# Editing a nanobody against thioredoxin

The target is thioredoxin from Pseudomonadota: MPLPNPILCVTDASFEEDVLRPPGILLLDFWAPWCAPCRLLAPLLEELAAEYAGGIRVAKINADANAAAVERLAVRSLPTLILWQDGVERERVLGLSNKSRLAAMLDRYLED

Our starting nanobody, numbered sequentially rather than by an antibody scheme, is: QVQLQESGGGLVQPGGSLRLSCAASGSIVSDNTNGWYRQVPGKERELVATIEPGGITKFADSARGRFTISRGNAKNTVYLQMNNLKPEDTAVYYCWSFDFYNGYERTWGQGTQVTVSS

The predicted pose of the binder on its target:
């Protein structure tokens, strides 16, 4: 049985607690309901969350409902994925990507 | 280069109507997701309405039932029809366009003022 690893819903109010304070690896997806490429990315993130359970957390934040995070991070495009390690931004992926490229990125942060 | 020009704002009495226009150049409006935001000075912006390339529309709760969004493809223009206007609809209205195959960024207009006052 795979470990549970549900995708977290982040808001402006929860950003510090969900993104900045926790240790470890977080993949944060900026999306919007009207964004068709964001909808194409979502199932890939569900698959990655399941496959990397115990190693990474995956979260999403609605860019239209959370203007402060968008402004703070200067998110200009959707989807935007930001990889965090111990509350520090390490990488960004702008626009659509495929699962194998995202997996290769995650593997770089999990190798010991 | 995509450019957007809003028009149709102005002063209107409560219960009145306005039609905002967003004329586009440098892209075809039917190929993009388009939308309208509004902002009251000192407050956070609010998404008002969107229309996707397939014609799917979505509205903020405050606008549902009173506003419609449409395209005039011959004029390459997006419209926001606002009916039964209320003082709380007073804001600067911005149109925007999103081309999900190119750029992944939104293009914004300059805004048009709507004032609902007796």
């Amino acid at each position: 049985m795979p470990l549970p690893n549900p995708i977290l819903c982040v808001t402006d109010a929860s950003f510090e607690e969900d993104v900045l304070r926790p240790p470890g690896i977080l993949l944060l997806d900026f999306w919007a309901p009207w964004c068709a490429p964001c909808r194409l990315l979502a199932p890939l993130l569900e698959e990655l969350a399941a496959e990397y359970a115990g190693g990474i957390r995956v979260a999403k934040i609605n860019a239209d409902a959370n203007a402060a995070a968008v402004e703070r991070l200067a998110v200009r495009s959707l989807p935007t994925l930001i990889l965090w390690q111990d509350g520090v931004e390490r990488e960004r992926v702008l626009g659509l990507s495929n699962k194998s490229r995202l997996a290769a990125m995650l593997d770089r942060y999990l190798e010991d | 280069q995509v450019q957007l020009q809003e028009s149709g704002g102005g002063l209107v009495q409560p219960g009145g109507s306005l039609r905002l226009s967003c004329a586009a150049s440098g892209s075809i409006v039917s190929d993009n997701t388009n939308g309208w935001y509004r902002q009251v000075p000192g407050k956070e912006r609010e998404l008002v309405a969107t229309i996707e390339p397939g014609g799917i529309t979505k509205f903020a709760d405050s606008a549902r039932g009173r506003f419609t969004i449409s395209r005039g493809n011959a004029k390459n223009t997006v419209y926001l029809q606002m009916n039964n206007l209320k003082p709380e609809d007073t804001a600067v209205y911005y149109c925007w366009s999103f081309d999900f195959y190119n750029g992944y960024e939104r293009t914004w207009g300059q805004g048009t003022q709507v004032t609902v006052s007796s």

Every structure and outcome here is a computer prediction, with nothing measured in the lab.

## 1. Mutant Y104→W

We begin in the nanobody's CDR3 loop with Y104→W, which ranks worse than the start. The tyrosine rests against target P37, L78 and G95, and its backbone hydrogen-bonds to that of L78. Tryptophan may be harder to accommodate in this version of the loop, but the mutant has no reliable placement to inspect.

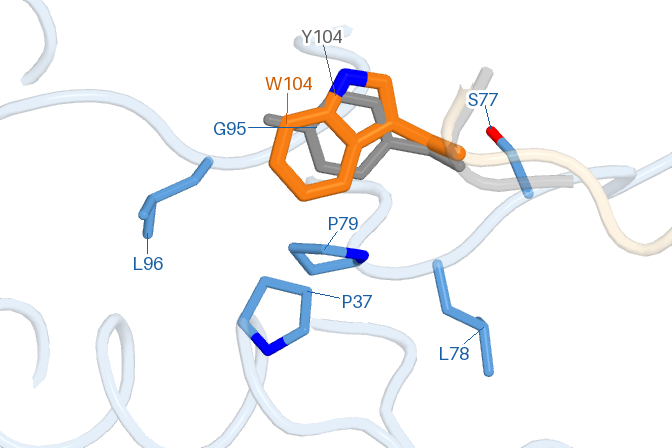
Y104→W near target P37, L78 and G95, with the old side chain gray, the new one orange and target residues blue. Throughout, dashed lines are the polar contacts of just the one model drawn; a bond that most other predictions lack is treated as absent in the text.

## 2. Mutant E52→Q

In CDR2, E52→Q is predicted to bind far worse than the start. The glutamate forms a salt bridge with target R39, and glutamine offers a similar shape without the charge. Losing that pairing is the likely cause, although the mutant's position on the target is uncertain.

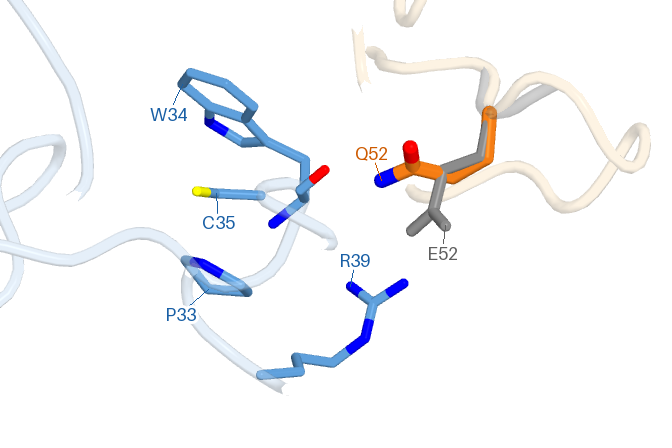
E52→Q laid onto the earlier design's pose, near target W34 and R39.

## 3. Mutant T33→G, T50→L, K58→H

Combining T33→G in CDR1 with T50→L and K58→H in CDR2 makes predicted binding far weaker. Both threonines touch target W34, while the lysine sits near the similarly charged target R39. Disturbing the fit around W34 could explain the loss, but without a dependable structure we cannot separate the edits.

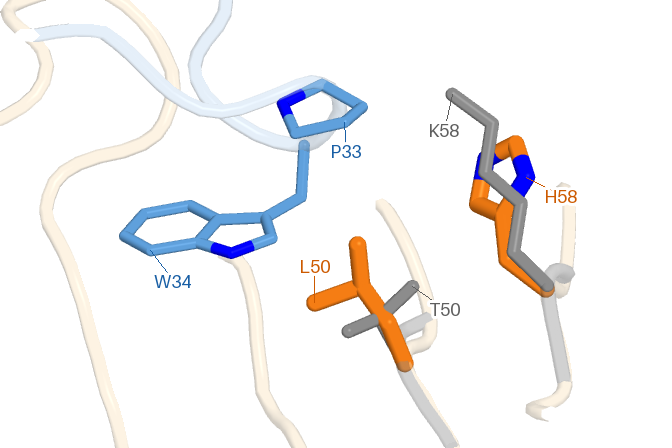
K58→H and T50→L laid onto the earlier design's pose, near target P33 and W34.

## 4. Mutant T50→I

On its own, T50→I underperforms the start in silico. Isoleucine keeps threonine's branching, but drops the hydroxyl and adds bulk beside target W34. No convincing complex emerges, so we can only infer that this spot prefers something small or polar.

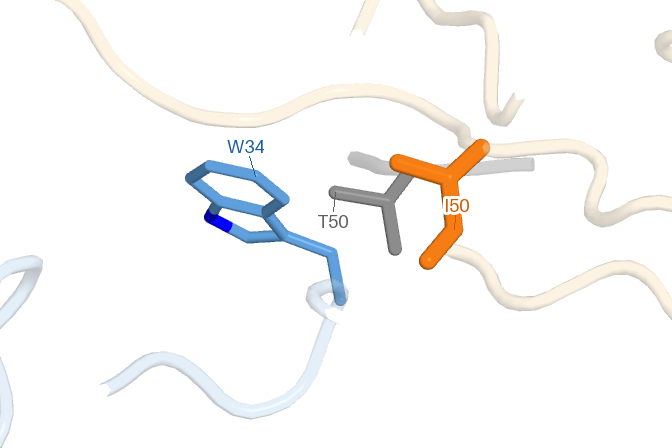
T50→I beside target W34.

## 5. Mutant T33→W

With T33→W, the nanobody is expected to be a far weaker binder. A compact contact with target W34 gives way to the largest side chain available, and the binding mode becomes uncertain. Crowding is a plausible reason. The starting design remains the current lead.

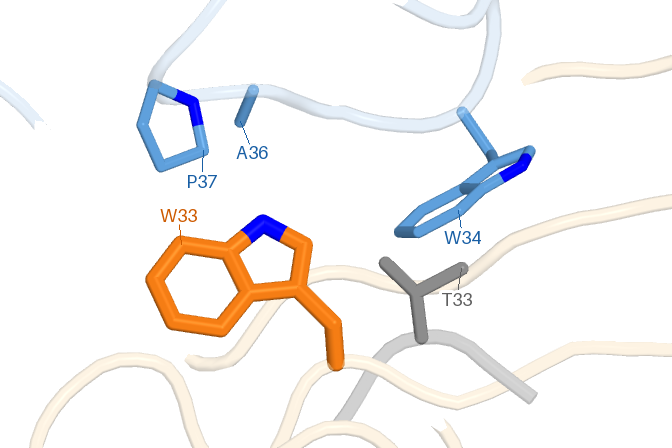
T33→W near target W34, A36 and P37.

## 6. Mutant F100→E

Back in CDR3, F100→E is predicted to bind better. Phenylalanine lies against target A36 and P37, whereas glutamate keeps only the P37 contact and gains no salt bridge. The contacts do not explain the improvement. We carry E100 forward in the current lead.

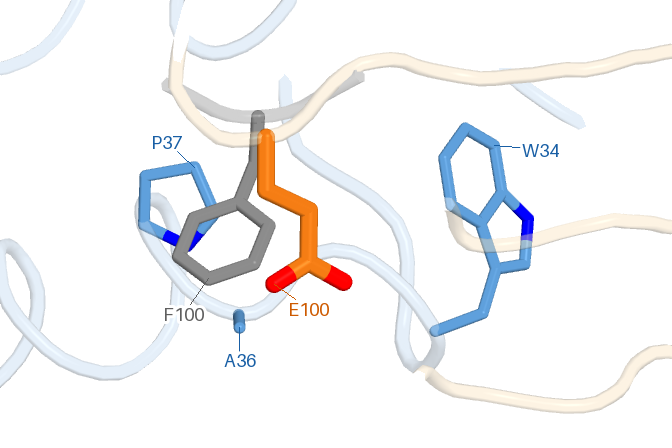
F100→E near target A36 and P37.

## 7. Mutant E52→Q, K58→D, F98→Y

Together, E52→Q, K58→D and F98→Y rank far worse than the current lead. In the lead, binder E52 touches target W34 and pairs with R39, and binder K58 meets target P33. F98, in CDR3, nestles among target W34, C35, P37 and L78.

The mutant cannot be placed reliably. E52→Q is a suspect, given its earlier result alone, but the other edits may contribute.

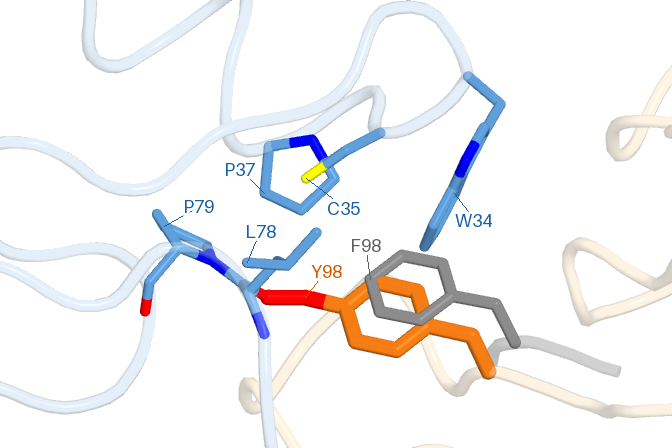
F98→Y near target W34, C35, P37 and L78.

## 8. Mutant T33→V, E100→D, Y104→G

The combination of T33→V, E100→D and Y104→G outperforms the current lead in silico. Valine, close to threonine in size, preserves the contact with target W34. The shorter aspartate trades target P37 for A36, hydrogen-bonding to its backbone. Glycine gives up the tyrosine's packing but retains the backbone hydrogen bond with target L78, which needs no side chain.

We cannot credit any one edit, and all three carry forward.

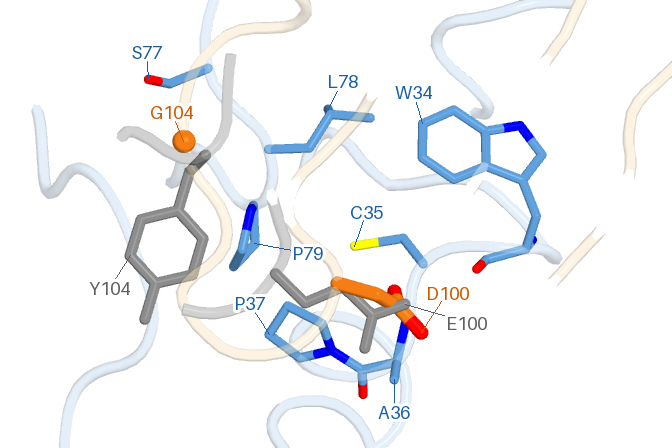
Y104→G and E100→D near target A36, P37 and L78.

## 9. Mutant E52→I, F98→L, R106→K

With E52→I, F98→L and R106→K, predicted binding is far weaker. All three original residues touch target W34, and binder E52 and R106 form salt bridges with target R39 and D64, respectively. The edits remove a negative charge, an aromatic ring and arginine's flat guanidinium group. Any of these could matter, and the modelled complex is too uncertain to tell us which.

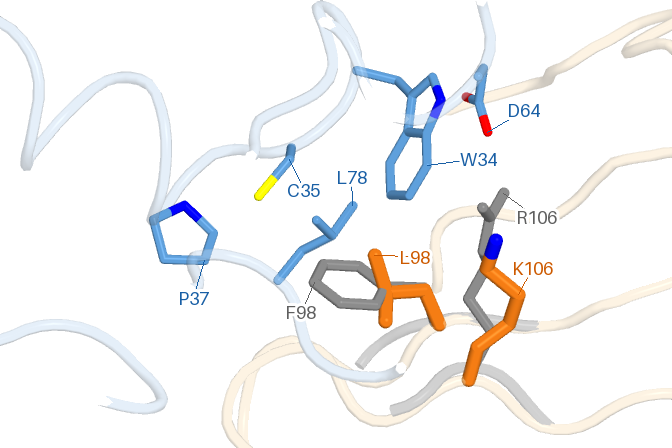
F98→L and R106→K laid onto the earlier design's pose, near target W34, P37 and D64.

## 10. Mutant D100→E, E105→T, R106→F

Within CDR3, D100→E, E105→T and R106→F rank far worse, and the nanobody sits differently. Binder residue 100 loses target A36 and finds no stable partner, while residue 105 leaves target R76 and S77 for G95.

Binder F106 meets target W34, C35 and P37 and makes a backbone hydrogen bond with L78, but cannot replace the salt bridge to D64. New contacts, it seems, need not make up for the arrangement they displace.

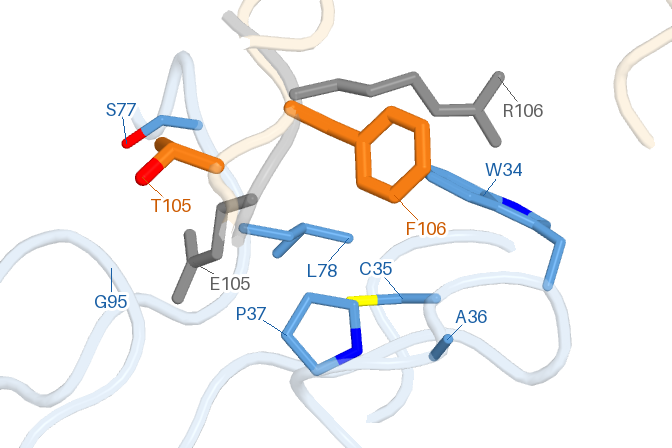
R106→F and E105→T near target W34, L78 and G95, with the old binder laid onto the new pose.

## 11. Mutant F98→L, D100→K, G104→R

Next come F98→L, D100→K and G104→R, a combination predicted to bind far worse. It removes the ring beside target W34 and the carboxylate bonded to target A36, and adds positive charge to a loop that binds near target R39. Poorer packing or repulsion could be responsible, but there is no trustworthy pose to check.

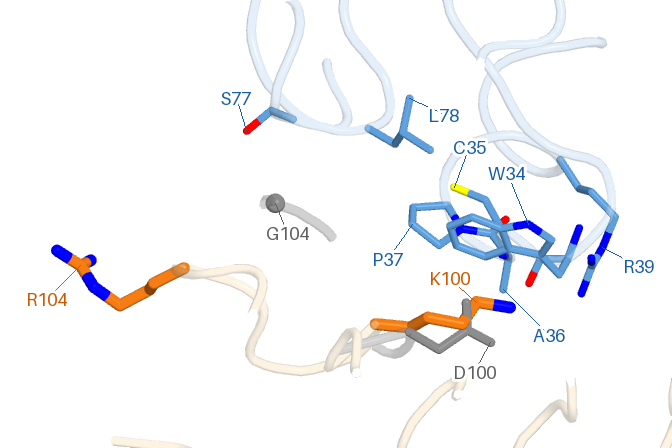
G104→R and D100→K laid onto the earlier design's pose, near target A36, R39 and L78.

## 12. Mutant K58→R

The CDR2 edit K58→R ranks better and joins the current lead. Lysine only grazes target P33, whereas arginine settles against it, while also bringing its positive charge close to target R39. Its broad, flat end may gain enough contact with the proline ring to outweigh that repulsion.

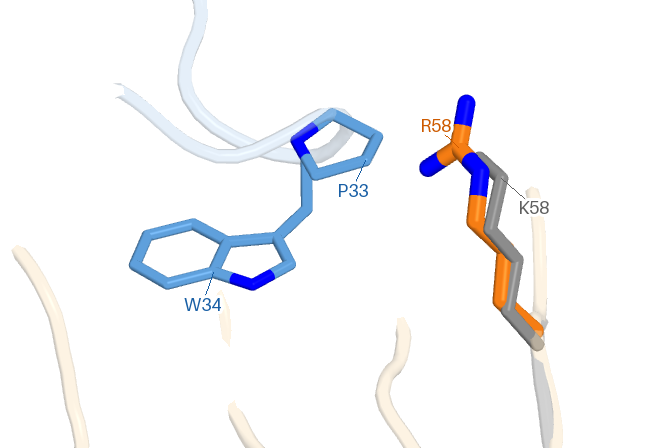
K58→R near target P33 and W34.

## 13. Mutant E52→Q

We revisit E52→Q in the current lead, and it is predicted to bind worse. This time we have a structure to read: glutamine still touches target W34, but the salt bridge to R39 is gone. Binder R58 no longer sits near that arginine either, yet any relief seems insufficient. This points to the charge of binder E52 as the useful feature.

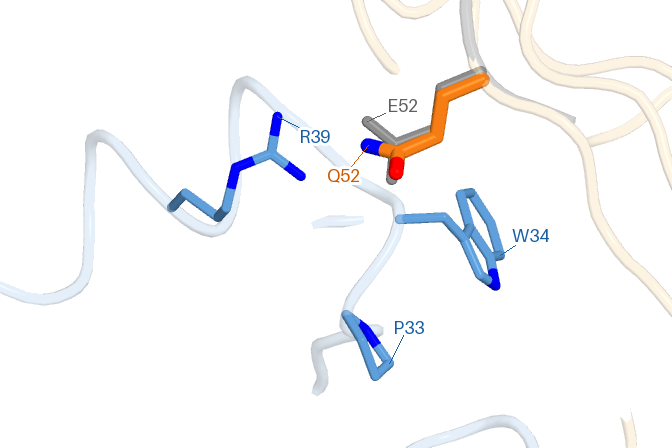
E52→Q near target P33, W34 and R39.

## 14. Mutant D100→E

D100→E leaves predicted binding about the same. The longer glutamate still touches target A36 but loses the hydrogen bond to its backbone, suggesting that this bond contributes little. The current lead keeps D100.

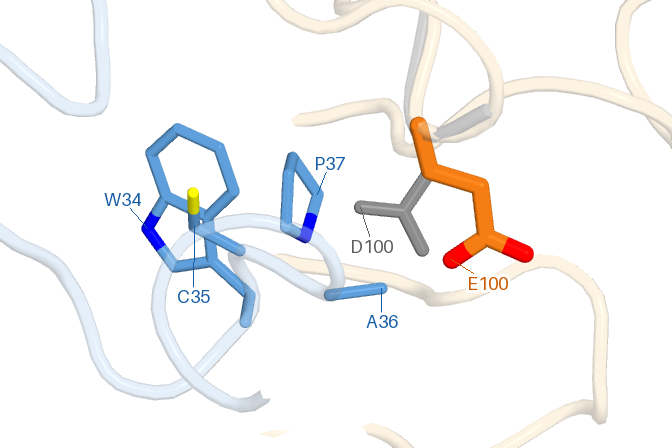
D100→E near target A36 and P37.

## 15. Mutant D100→F

Restoring the original residue with D100→F also ranks about level. Phenylalanine contacts target W34 and A36 and makes a backbone hydrogen bond with A36, while binder F98 loses touch with target P37. These changes may cancel out. D100 stays, though the earlier advantage of an acid here apparently depends on the surrounding sequence.

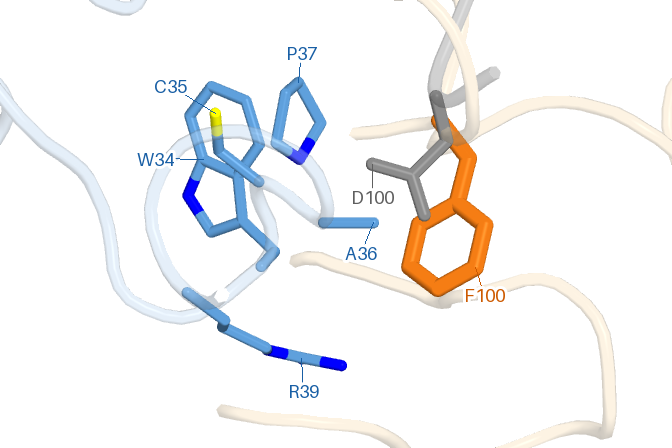
D100→F near target W34, A36 and P37.

## 16. Mutant G104→W

G104→W is expected to bind about as well as the current lead. Tryptophan keeps the backbone hydrogen bond with target L78 and adds contacts with P37 and G95. Meanwhile, binder D100 reaches target P37 but loses its hydrogen bond to A36. The extra surface brings no clear net benefit, so G104 stays.

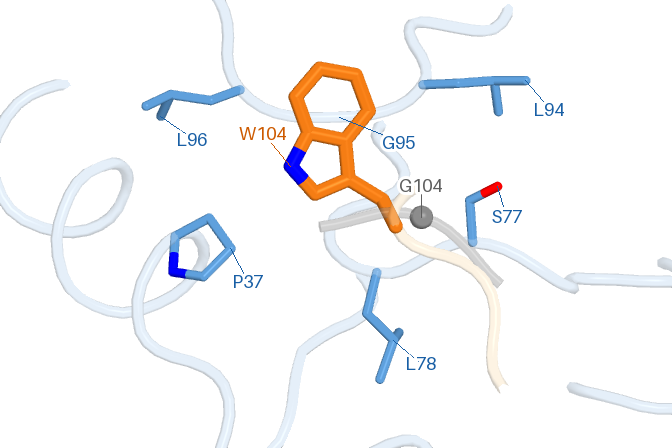
G104→W near target P37, L78 and G95.

## 17. Mutant G103→F

One position earlier in CDR3, G103→F underperforms in silico. Glycine lightly brushes target P37 and L78, whereas phenylalanine reaches target L94 and G95. Those contacts do not account for the decline; perhaps a bulky ring here strains the loop.

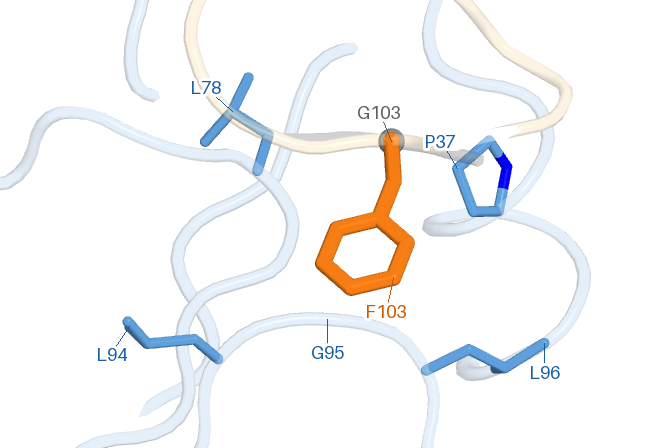
G103→F near target P37, L78, L94 and G95.

## 18. Mutant E52→Q, F98→Y, D100→E

The mutant carrying E52→Q, F98→Y and D100→E is expected to be a far weaker binder, and its placement is unresolved. Alone in this lead, D100→E is neutral and E52→Q is unfavorable, so losing the salt bridge to target R39 probably contributes. We cannot isolate the tyrosine's effect.

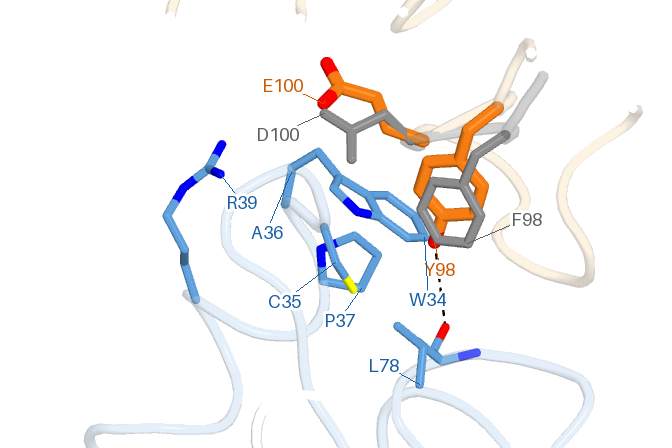
F98→Y and D100→E near target W34, A36, P37 and L78.

## 19. Mutant F98→Y, G103→N, G104→W

With F98→Y, G103→N and G104→W, predicted binding is stronger, and all three edits enter the current lead. Tyrosine keeps the contacts with target W34 and P37, loses C35, and hydrogen-bonds to the L78 backbone, presumably through its added hydroxyl. Binder N103 uses its backbone to hydrogen-bond with target S77. Binder W104 covers target P37, L94 and G95 while retaining the backbone bond with L78. Binder D100 lets go of target A36.

Since G104→W alone is neutral, the gain probably comes from the other edits or from their cooperation with it.

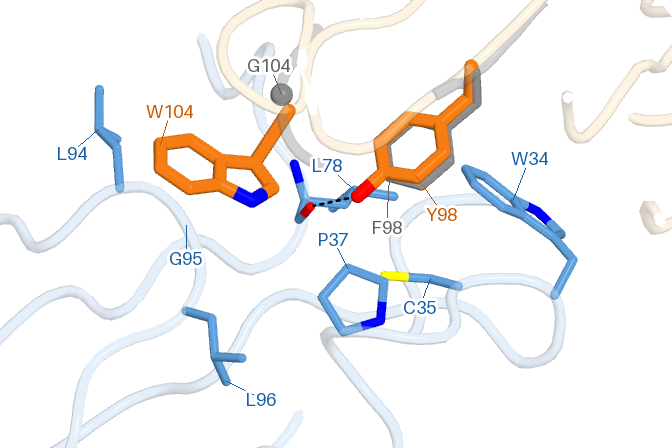
F98→Y and G104→W near target W34, P37, L78, L94 and G95.

## What this target wants from a binder

That last mutant is the best design overall. It ranks far better than the start, has a confidently predicted interface, and carries T33→V, K58→R, F98→Y, F100→D, G103→N and Y104→W.

Its sequence is: QVQLQESGGGLVQPGGSLRLSCAASGSIVSDNVNGWYRQVPGKERELVATIEPGGITRFADSARGRFTISRGNAKNTVYLQMNNLKPEDTAVYYCWSYDDYNNWERTWGQGTQVTVSS

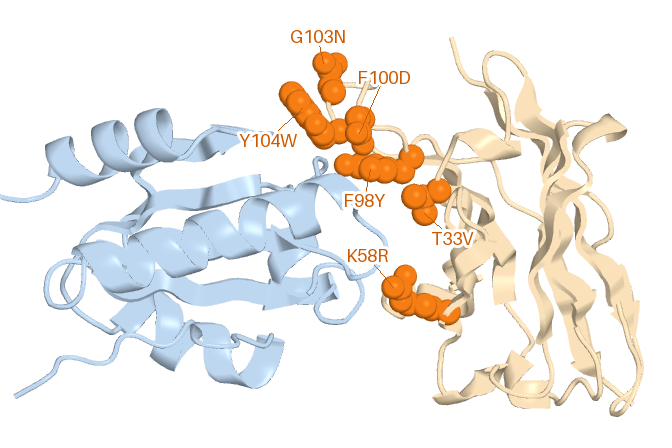
The final complex, with the target pale blue, the binder pale orange and side chains that differ from the start as orange spheres.

The predictions favor a close fit around target W34, supplied by binder V33, T50, E52, W96, Y98 and R106. They favor compact residues at 33 and 50 and an aromatic ring at 98, although that position is only ever edited alongside others.

Around this core, they favor complementary charges. The clearest case is binder E52 facing target R39. Binder R106 pairs with target D64, which also takes a hydrogen bond from the nanobody's framework residue Y37. At binder position 58, arginine is preferred to lysine against target P33.

Along CDR3, the favored design hydrogen-bonds to target S77 and L78, with binder E105 lying against target R76 and S77. Binder position 104 makes its backbone bond as tyrosine, glycine or tryptophan, and the value of a large ring there seems to depend on its neighbors. Position 100 is tolerant in the later lead, where aspartate, glutamate and phenylalanine rank alike.

Finally, the predictions argue against neutralizing binder E52, or introducing tryptophan at 33, isoleucine at 50 or phenylalanine at 103. Replacing R106 or putting leucine at 98 also looks risky, though that evidence comes only from combined edits.